# Editing an antibody against a RING-type zinc finger

The target was a RING-type zinc finger from Corchorus olitorius.

Target sequence: MSDQQENNNNNEAEEFDMADALVMPAPDAKAEADRIRTMVSELPTAPSDDICSICHDDIEQGKQLSCNHVFHQNCIANALIQSGRECPLSRASV

Starting antibody Fv, with heavy (H:) and light (L:) chains each numbered sequentially: VH: QVQLQQSGPELVRPGASVKISCKASGYTKKSLLLNWVKQRPGQGLEWIGWIITNSDITKYNEKFKGKATLTVDKSSSTAFMQLSSLTSEDSAVYFCATKVSSSKEYWGQGTTVTVSS VL: DIVMTQAAFSNPVTLGTSASISCRSSKSLLLYDGSAFFYWYLQRPGQSPQLLIYRVSNRGSGVPDRFSGSGSGTDFALRISRVEAEDVGVYYCGQITFLPITFGTGTKLELK

The predicted pose of the binder on its target:
């Protein structure tokens, strides 16, 4: 967690397990993941000579976020699903 | 073949700074993502941060913010790491490393920094 | 930070037999698509680390087929069949799924 920490929305002082707060029911988690994958698939495709900072491999064709950073489609989809809807480099909302 | 050649060993006094280099050669890509890794004697590997050479974008391990500064000279394809305010805990071997594909990763030979009073 | 835990030593092995080295992460490294950015490295005495296994189970370029990786979630293993003298060294696991990048503490493989 590059600490998209979480949370204005909570603190552990309230005796709840953060793992429980992060676990979504399977139908809701799948639906959210599907929405994110669809959103990513609709992002502009851009050529890039740069490196995907998520997997550290080069990019030939990638997906460009509104902040202009480019990532492999699967890499950015997984990052948004796993860590929240922010660019891994700029932290801008996706 | 990609090669990462690091600068030679450094013997420095506490409180000083040191700048070590990592020169990349043998690649055809516009950019590399170079990781820097610390290894103290008898201890494991500790990630310091990375720099993307084309864009100068960096990420740091929070533990090394204020200690390490990563830069690159694009004209010589050389990355640098400066370590400041040296203490005995900074005595270590430092590596640079980069991936060129999922299955191929290259590491420099390491630079030994010894902080001695 | 994701803590990667390894035993400091493997049981000593006889040349030509198999060895297994374990790594446990403090948080699941499994991404929603079933992948994980989990890696094994070997550092031979006096040398830099060398990539052995990328993304859990794939051998790096030039790595002999006697090395294999497995695992999921939080529990990962490296198996070395037919151990050779050149396999002596320290084995590190590492992950780049979450920043900061973290490595295990290393497991030293020793021969009997």
């Amino acid at each position: 967690m590059s600490d998209q920490q979480e949370n204005n929305n909570n603190n552990e002082a309230e005796e709840f397990d953060m793992a429980d707060a992060l676990v979504m029911p399977a139908p809701d988690a799948k639906a959210e993941a599907d929405r994110i994958r669809t959103m990513v698939s609709e992002l502009p495709t851009a050529p890039s000579d740069d490196i995907c900072s998520i997997c550290h491999d080069d990019i030939e064709q990638g997906k460009q976020l509104s902040c202009n950073h480019v990532f492999h489609q699967n890499c950015i989809a997984n990052a948004l699903i796993q860590s929240g809807r922010e660019c891994p480099l700029s932290r801008a909302s996706v | 073949q990609v090669q990462l050649q690091q600068s030679g060993p450094e013997l420095v006094r506490p409180g000083a700074s040191v700048k070590i280099s990592c020169k990349a050669s043998g690649y055809t890509k516009k950019s590399l993502l170079l990781n820097w890794v610390k290894q103290r004697p008898g201890q494991g590997l500790e990630w310091i941060g990375w720099i993307i050479t084309n864009s100068d974008i960096t990420k740091y391990n929070e533990k090394f913010k204020g200690k390490a500064t990563l830069t690159v000279d694009k004209s010589s394809s050389t990355a640098f790491m400066q370590l400041s305010s040296l203490t005995s805990e900074d005595s270590a071997v430092y590596f640079c490393a980069t991936k060129v594909s999922s299955s191929k990763e290259y590491w420099g030979q390491g630079t030994t920094v010894t902080v001695s009073s | 930070d994701i803590v990667m835990t390894q035993a400091a030593f493997s049981n000593p092995v006889t040349l030509g037999t198999s060895a297994s080295i374990s790594c446990r992460s403090s948080k699941s490294l499994l991404l929603y698509d079933g992948s994980a950015f989990f890696y094994w490295y070997l550092q031979r005495p006096g040398q830099s680390p060398q990539l052995l296994i990328y993304r859990v189970s794939n051998r790096g370029s030039g790595v002999p087929d006697r090395f294999s990786g497995s695992g999921s979630g939080t529990d990962f293993a490296l198996r070395i069949s037919r151990v050779e003298a050149e396999d002596v060294g320290v084995y590190y696991c590492g992950q780049i799924t979450f920043l900061p990048i973290t490595f295990g503490t290393g497991t030293k493989l020793e021969l009997k």

Every structure and every effect on binding described here was computed, and none was measured.

## The light-chain loops and heavy CDR1

Round 1 changed F to Y at position L:98, in light CDR3, where the phenylalanine rested against target Q82. The variant's predicted affinity stayed about level with that of the start, which remained the working design. The tyrosine only grazed Q82, and its hydroxyl apparently added nothing useful.

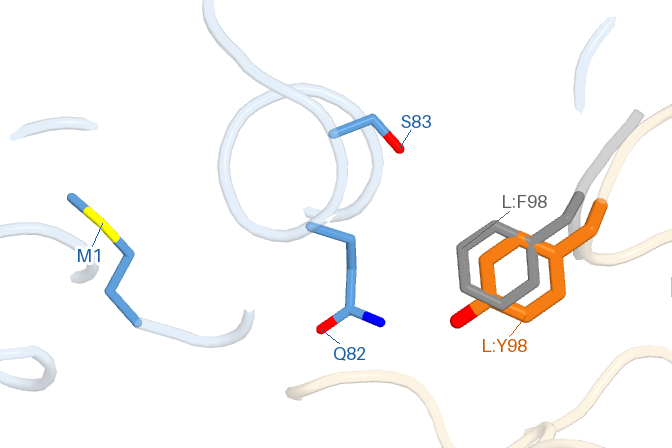
F to Y at L:98 near target M1, Q82 and S83, with the old side chain gray, the new one orange and the target residues blue. These views use one predicted model apiece and draw its polar contacts as dashes; the text goes by what most predictions agree on, which may be fewer bonds.

Round 2 moved next door, with L to V at position L:99, whose leucine had no lasting contact with the target. The modelled interface became neither stronger nor weaker, and the edit was dropped. Valine found no partner either, which probably explains the indifference.

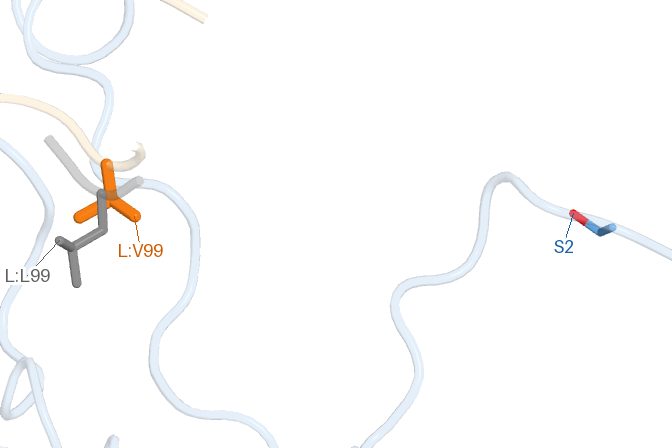
L to V at L:99, with target S2.

Round 3 changed L to Y at position H:32, in heavy CDR1, where the leucine just brushed target I51. Predicted engagement was comparable to the working design's, so leucine stayed. The antibody shifted on the target, yet the larger ring still only skimmed I51 and seemed to gain no useful packing.

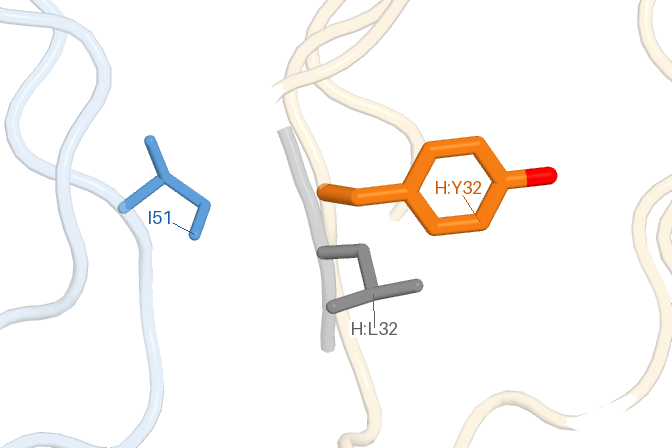
L to Y at H:32, beside target I51.

Round 4 made the edit L to T at position L:30, a light CDR1 residue with no regular target partner. In predicted binding it roughly matched the working design, and it was not kept. The smaller, more polar threonine made glancing contact with target Q82, presumably too little to matter.

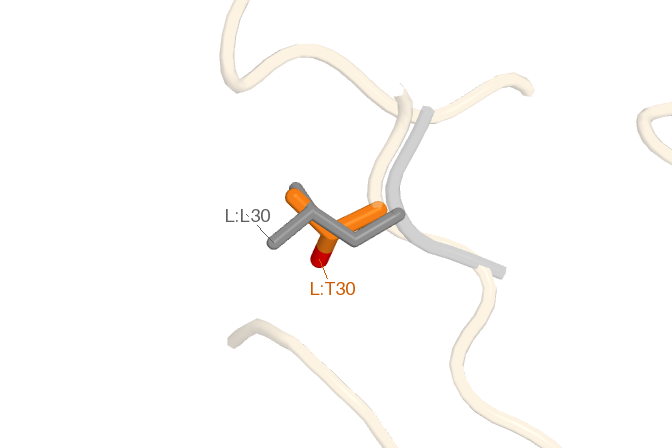
L to T at L:30, with no target residue near enough to draw.

Round 5 returned to the ring lying against target Q82, with F to I at position L:98. Predicted affinity held steady, and phenylalanine was retained. Like tyrosine, isoleucine scarcely reached Q82. Since both replacements loosened this contact without an evident cost, it probably contributed little.

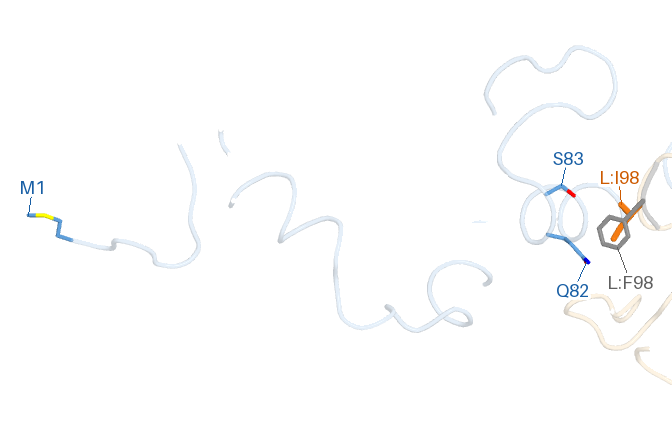
F to I at L:98, with target M1, Q82 and S83.

## Around the target's N78 helix and C55 loop

Round 6 paired S to A at position H:101, in heavy CDR3, with S to H at position L:35, in light CDR1. The serines lightly touched target D57 and N78, respectively. The variant's computed affinity stayed about level, and neither edit was kept. H:A101 brushed target D57 and D58, while L:H35 had no stable contact, suggesting that both positions were peripheral.

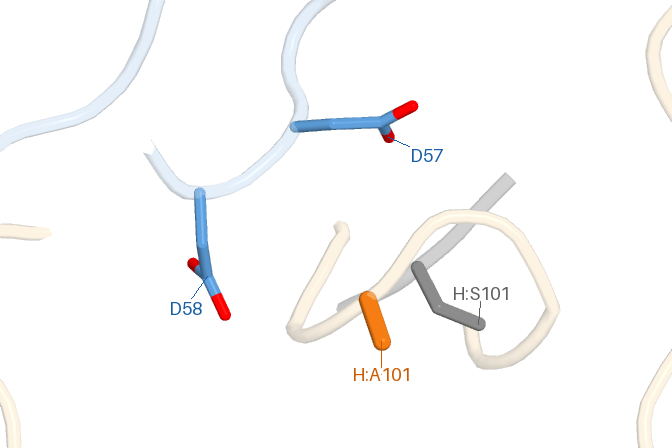
S to A at H:101, near target D57 and D58.

Round 7 combined L to T at position L:30 with L to A at position L:31. The first leucine had no consistent partner, while the second lay against N78 and Q82 on a target helix. The predicted interface became stronger, and this pair entered the working design.

L:A31 kept the contact with N78 but gave up Q82, which L:T30 grazed. Elsewhere, H:L33 came away from target S53. Because the threonine alone had been neutral, the gain probably required the alanine, either by itself or in combination. A short side chain may have let the loop settle more comfortably against the helix.

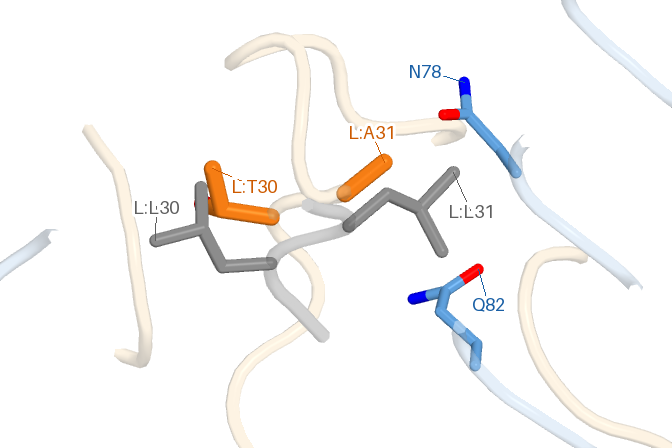
L to A at L:31 and L to T at L:30, with target N78 and Q82.

Round 8 changed Y to W at position L:39, at the end of light CDR1, where the tyrosine made no sustained target contact. Predicted engagement was greatly reduced, and the edit was discarded. The complex could not be modelled with confidence, leaving no new contacts to interpret. One possibility is that the bulkier ring disturbed the packing beneath the binding loops.

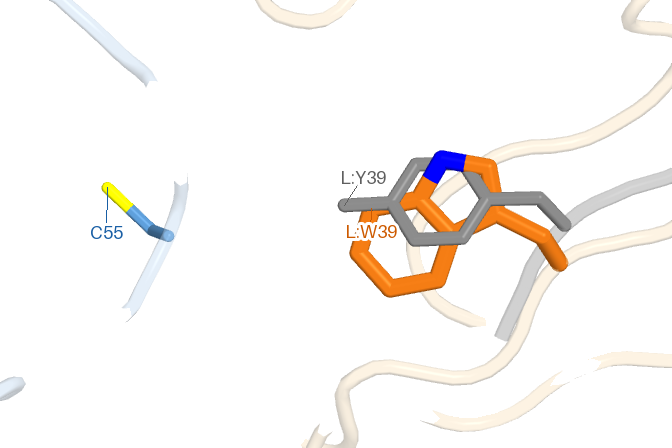
Y to W at L:39, with target C55.

Round 9 joined S to R at position H:55, in heavy CDR2, with I to Y at position L:96, in light CDR3. The serine hardly reached target D50, and the isoleucine sat against target C55 and H56. The pair underperformed the working design in predicted binding and was set aside.

Locally, the chemistry looked attractive. H:R55 formed a salt bridge with D50, and L:Y96 kept the packing while hydrogen bonding to the C55 backbone. But H:S31 lost its hydrogen bond to D50, H:I57 left target L89, and H:K59 lost its hydrogen bond to the backbone of target P88. Those losses may have outweighed the gains, though neither edit could be singled out.

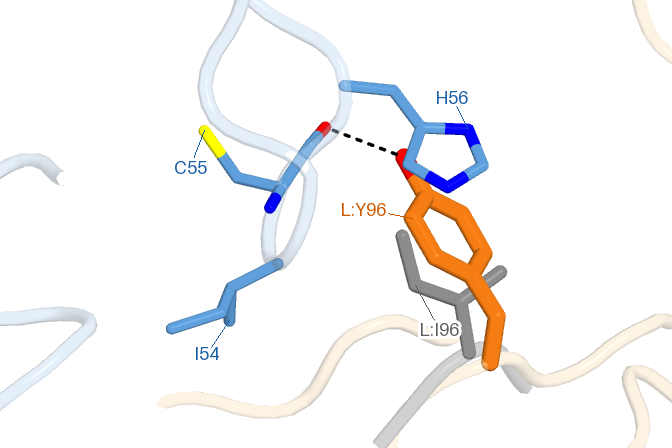
I to Y at L:96, with target I54, C55 and H56.

Round 10 introduced L to E at position H:32 and T to D at position L:97. The old residues made only faint contact with target I51 and Q82, respectively. Predicted affinity went down sharply, and both edits were dropped. No reliable binding arrangement emerged. Added negative charge could have been unwelcome near the target's aspartate-rich loop, or either edit could have distorted its own loop.

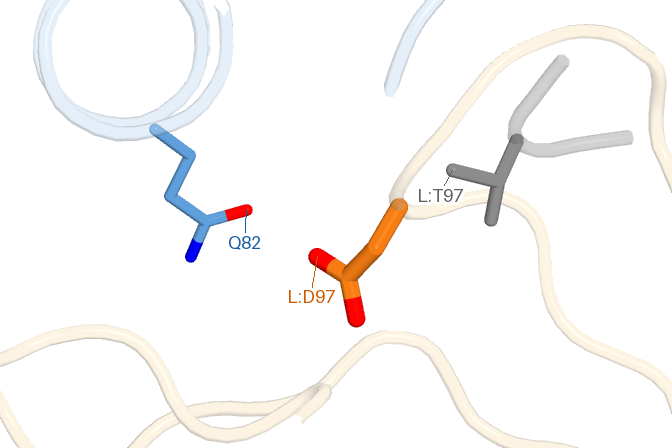
T to D at L:97, with target Q82.

Round 11 combined K to R at position H:30 with Y to T at position L:32. The lysine lay against target D49, and the tyrosine against the target's helical residues A33 and I81. The variant's predicted affinity sank below that of the working design, which stayed unchanged.

H:R30 still rested on D49, while L:T32 exchanged the ring's packing for a hydrogen bond to target R37. H:L33 regained target S53, but H:K59 lost its bond to the target P88 backbone and came near the similarly charged target R91. Lost aromatic packing and charge repulsion were both plausible costs, although the edits were not tested separately.

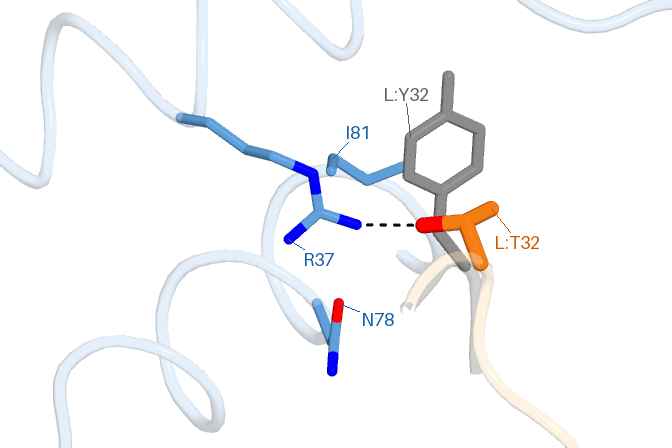
Y to T at L:32, with the old binder overlaid on the new pose beside target R37, N78 and I81.

## The heavy chain and the acidic loop

Round 12 changed N to R at position H:54, in heavy CDR2, where the asparagine just grazed target D50. The modelled interface became stronger, and arginine joined the working design. It lay along target D49 and D50 and formed a salt bridge with D49. Its length and positive charge probably suited this acidic stretch, which the short, neutral asparagine had scarcely reached.

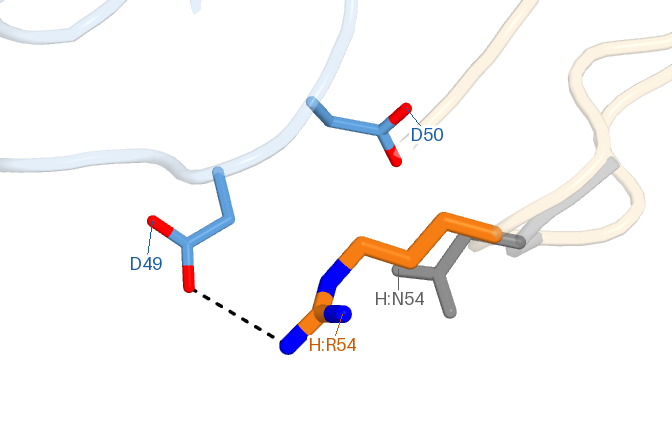
N to R at H:54, with target D49 and D50.

Round 13 made the edit L to F at position H:34, a heavy CDR1 residue without a persistent target contact. Predicted engagement was greatly improved, and the edit was carried forward.

The phenylalanine did not engage the target either, and the changes appeared elsewhere. H:K99 traded its packing against target H56 for a hydrogen bond to the target C55 backbone and a salt bridge with target D57. L:Y32 gained a hydrogen bond to target D34. A reasonable inference is that the ring filled space within the antibody and adjusted how its loops met the target.

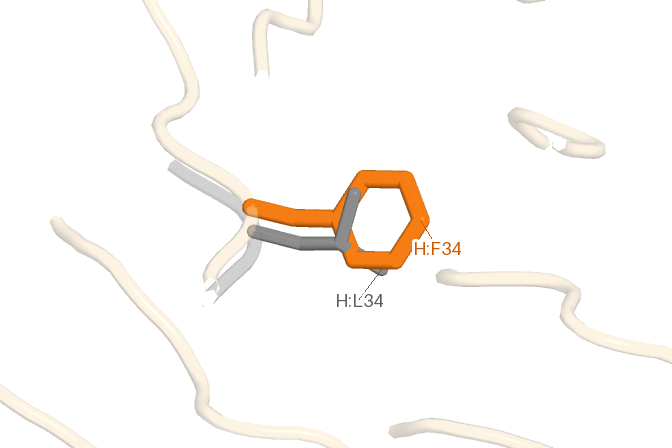
L to F at H:34, with no target residue near enough to draw.

Round 14 changed R to N at position H:54, replacing the arginine that lay along target D49 and D50 and paired with the charge of D49. The variant fell short of the working design in predicted binding, so arginine stayed. Asparagine packed against D50 and hydrogen bonded to it, but the D49 salt bridge disappeared, as did the one between H:K99 and target D57. This supported the idea that reach and charge mattered here, even with H:F34 in place.

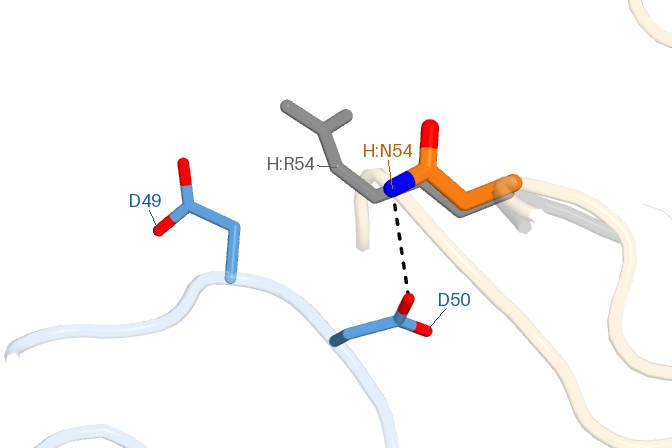
R to N at H:54, with target D49 and D50.

Round 15 changed S to G at position H:31, in heavy CDR1. The serine hydrogen bonded to target D50 and nestled against both D50 and I51. Predicted affinity went down steeply, and serine was retained.

Glycine only skimmed target D49, I51 and D58. The salt bridge from H:K30 to D49 vanished, along with the hydrogen bonds from H:K99 to target C55 and from L:Y32 to target D34. New packing of H:W50 against target L89 and H:K99 against target H56 evidently did not compensate. Removing the hydroxyl and freeing the backbone probably loosened an anchor for the wider interface.

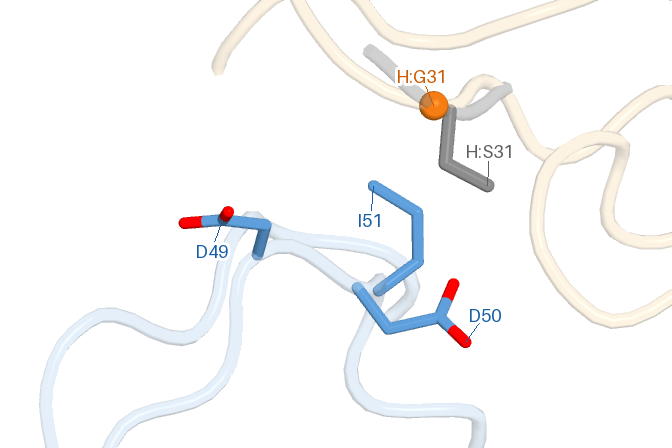
S to G at H:31, with target D49, D50 and I51.

## The light chain at the helix and loop

Round 16 paired D to N at position L:33 with T to S at position L:97. The aspartate hydrogen bonded to target N78, and the threonine brushed target Q82. The variant's predicted affinity sank far below the working design's, and neither edit was kept. The new residues preserved both interactions, so the contacts did not explain the drop or show which edit caused it.

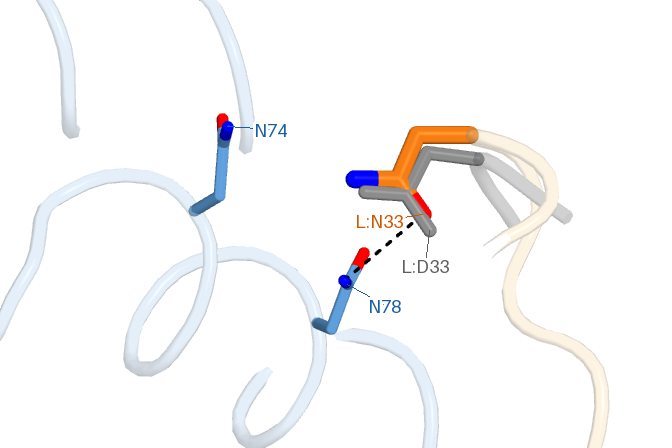
D to N at L:33, with target N74 and N78.

Round 17 changed F to T at position L:37, in light CDR1, where the ring pressed against target I54 and C55. The predicted interface became weaker, and phenylalanine stayed. Threonine made no lasting contact, and H:K99 slipped from its hydrogen bond with the C55 backbone to rest against target H56. The small polar side chain was probably unable to cover this hydrophobic patch.

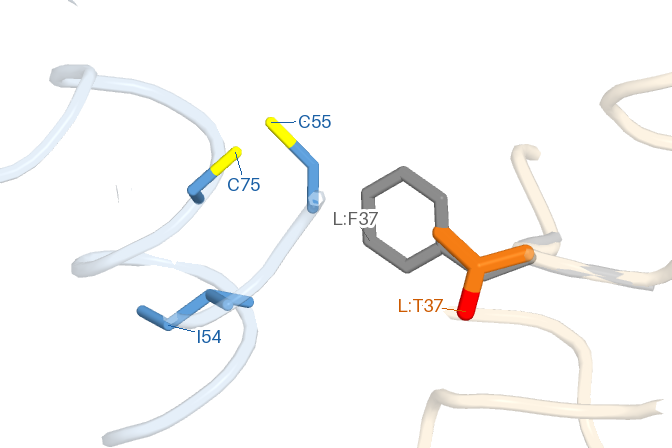
F to T at L:37, with target I54, C55 and C75.

## The whole interface

The best design was the one from round 13, with far better predicted binding than the start. It carried L to T at L:30, L to A at L:31, N to R at H:54 and L to F at H:34.

Final sequence: VH: QVQLQQSGPELVRPGASVKISCKASGYTKKSLLFNWVKQRPGQGLEWIGWIITRSDITKYNEKFKGKATLTVDKSSSTAFMQLSSLTSEDSAVYFCATKVSSSKEYWGQGTTVTVSS VL: DIVMTQAAFSNPVTLGTSASISCRSSKSLTAYDGSAFFYWYLQRPGQSPQLLIYRVSNRGSGVPDRFSGSGSGTDFALRISRVEAEDVGVYYCGQITFLPITFGTGTKLELK

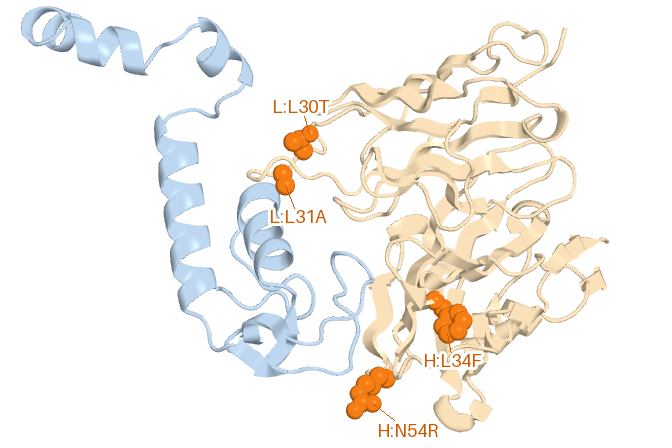
The final complex, with the target pale blue, the binder pale orange and the side chains that differ from the start as orange spheres.

Along the target's acidic loop, the predictions favored well-placed positive charge. H:K30 and H:R54 paired with target D49, H:K99 and L:R55 with target D57, and H:K29 with target D58. Target D50 was served by small hydrogen-bonding side chains, H:S31 and H:S55.

Hydrophobic packing complemented those charges, with H:L33, H:W50, H:I52, L:F37 and L:I96 covering the target from I51 to H56, while H:I57 and H:K59 held the target's P88 and L89 region. At the target helices, the favored design offered an aromatic L:Y32, a small L:A31 and a hydrogen-bonding L:D33. Behind the interface, phenylalanine was preferred to leucine at H:34.

The predictions argued against glycine at H:31, asparagine at H:54, threonine at L:37 and tryptophan at L:39. With less certainty about the individual edits, they also disfavored the acidic pair at H:32 and L:97, the seemingly mild pair at L:33 and L:97, and the pairs that enlarged H:55 and L:96 or lengthened H:30 while shrinking L:32. A new salt bridge or hydrogen bond appeared to help only when the main anchors around it survived.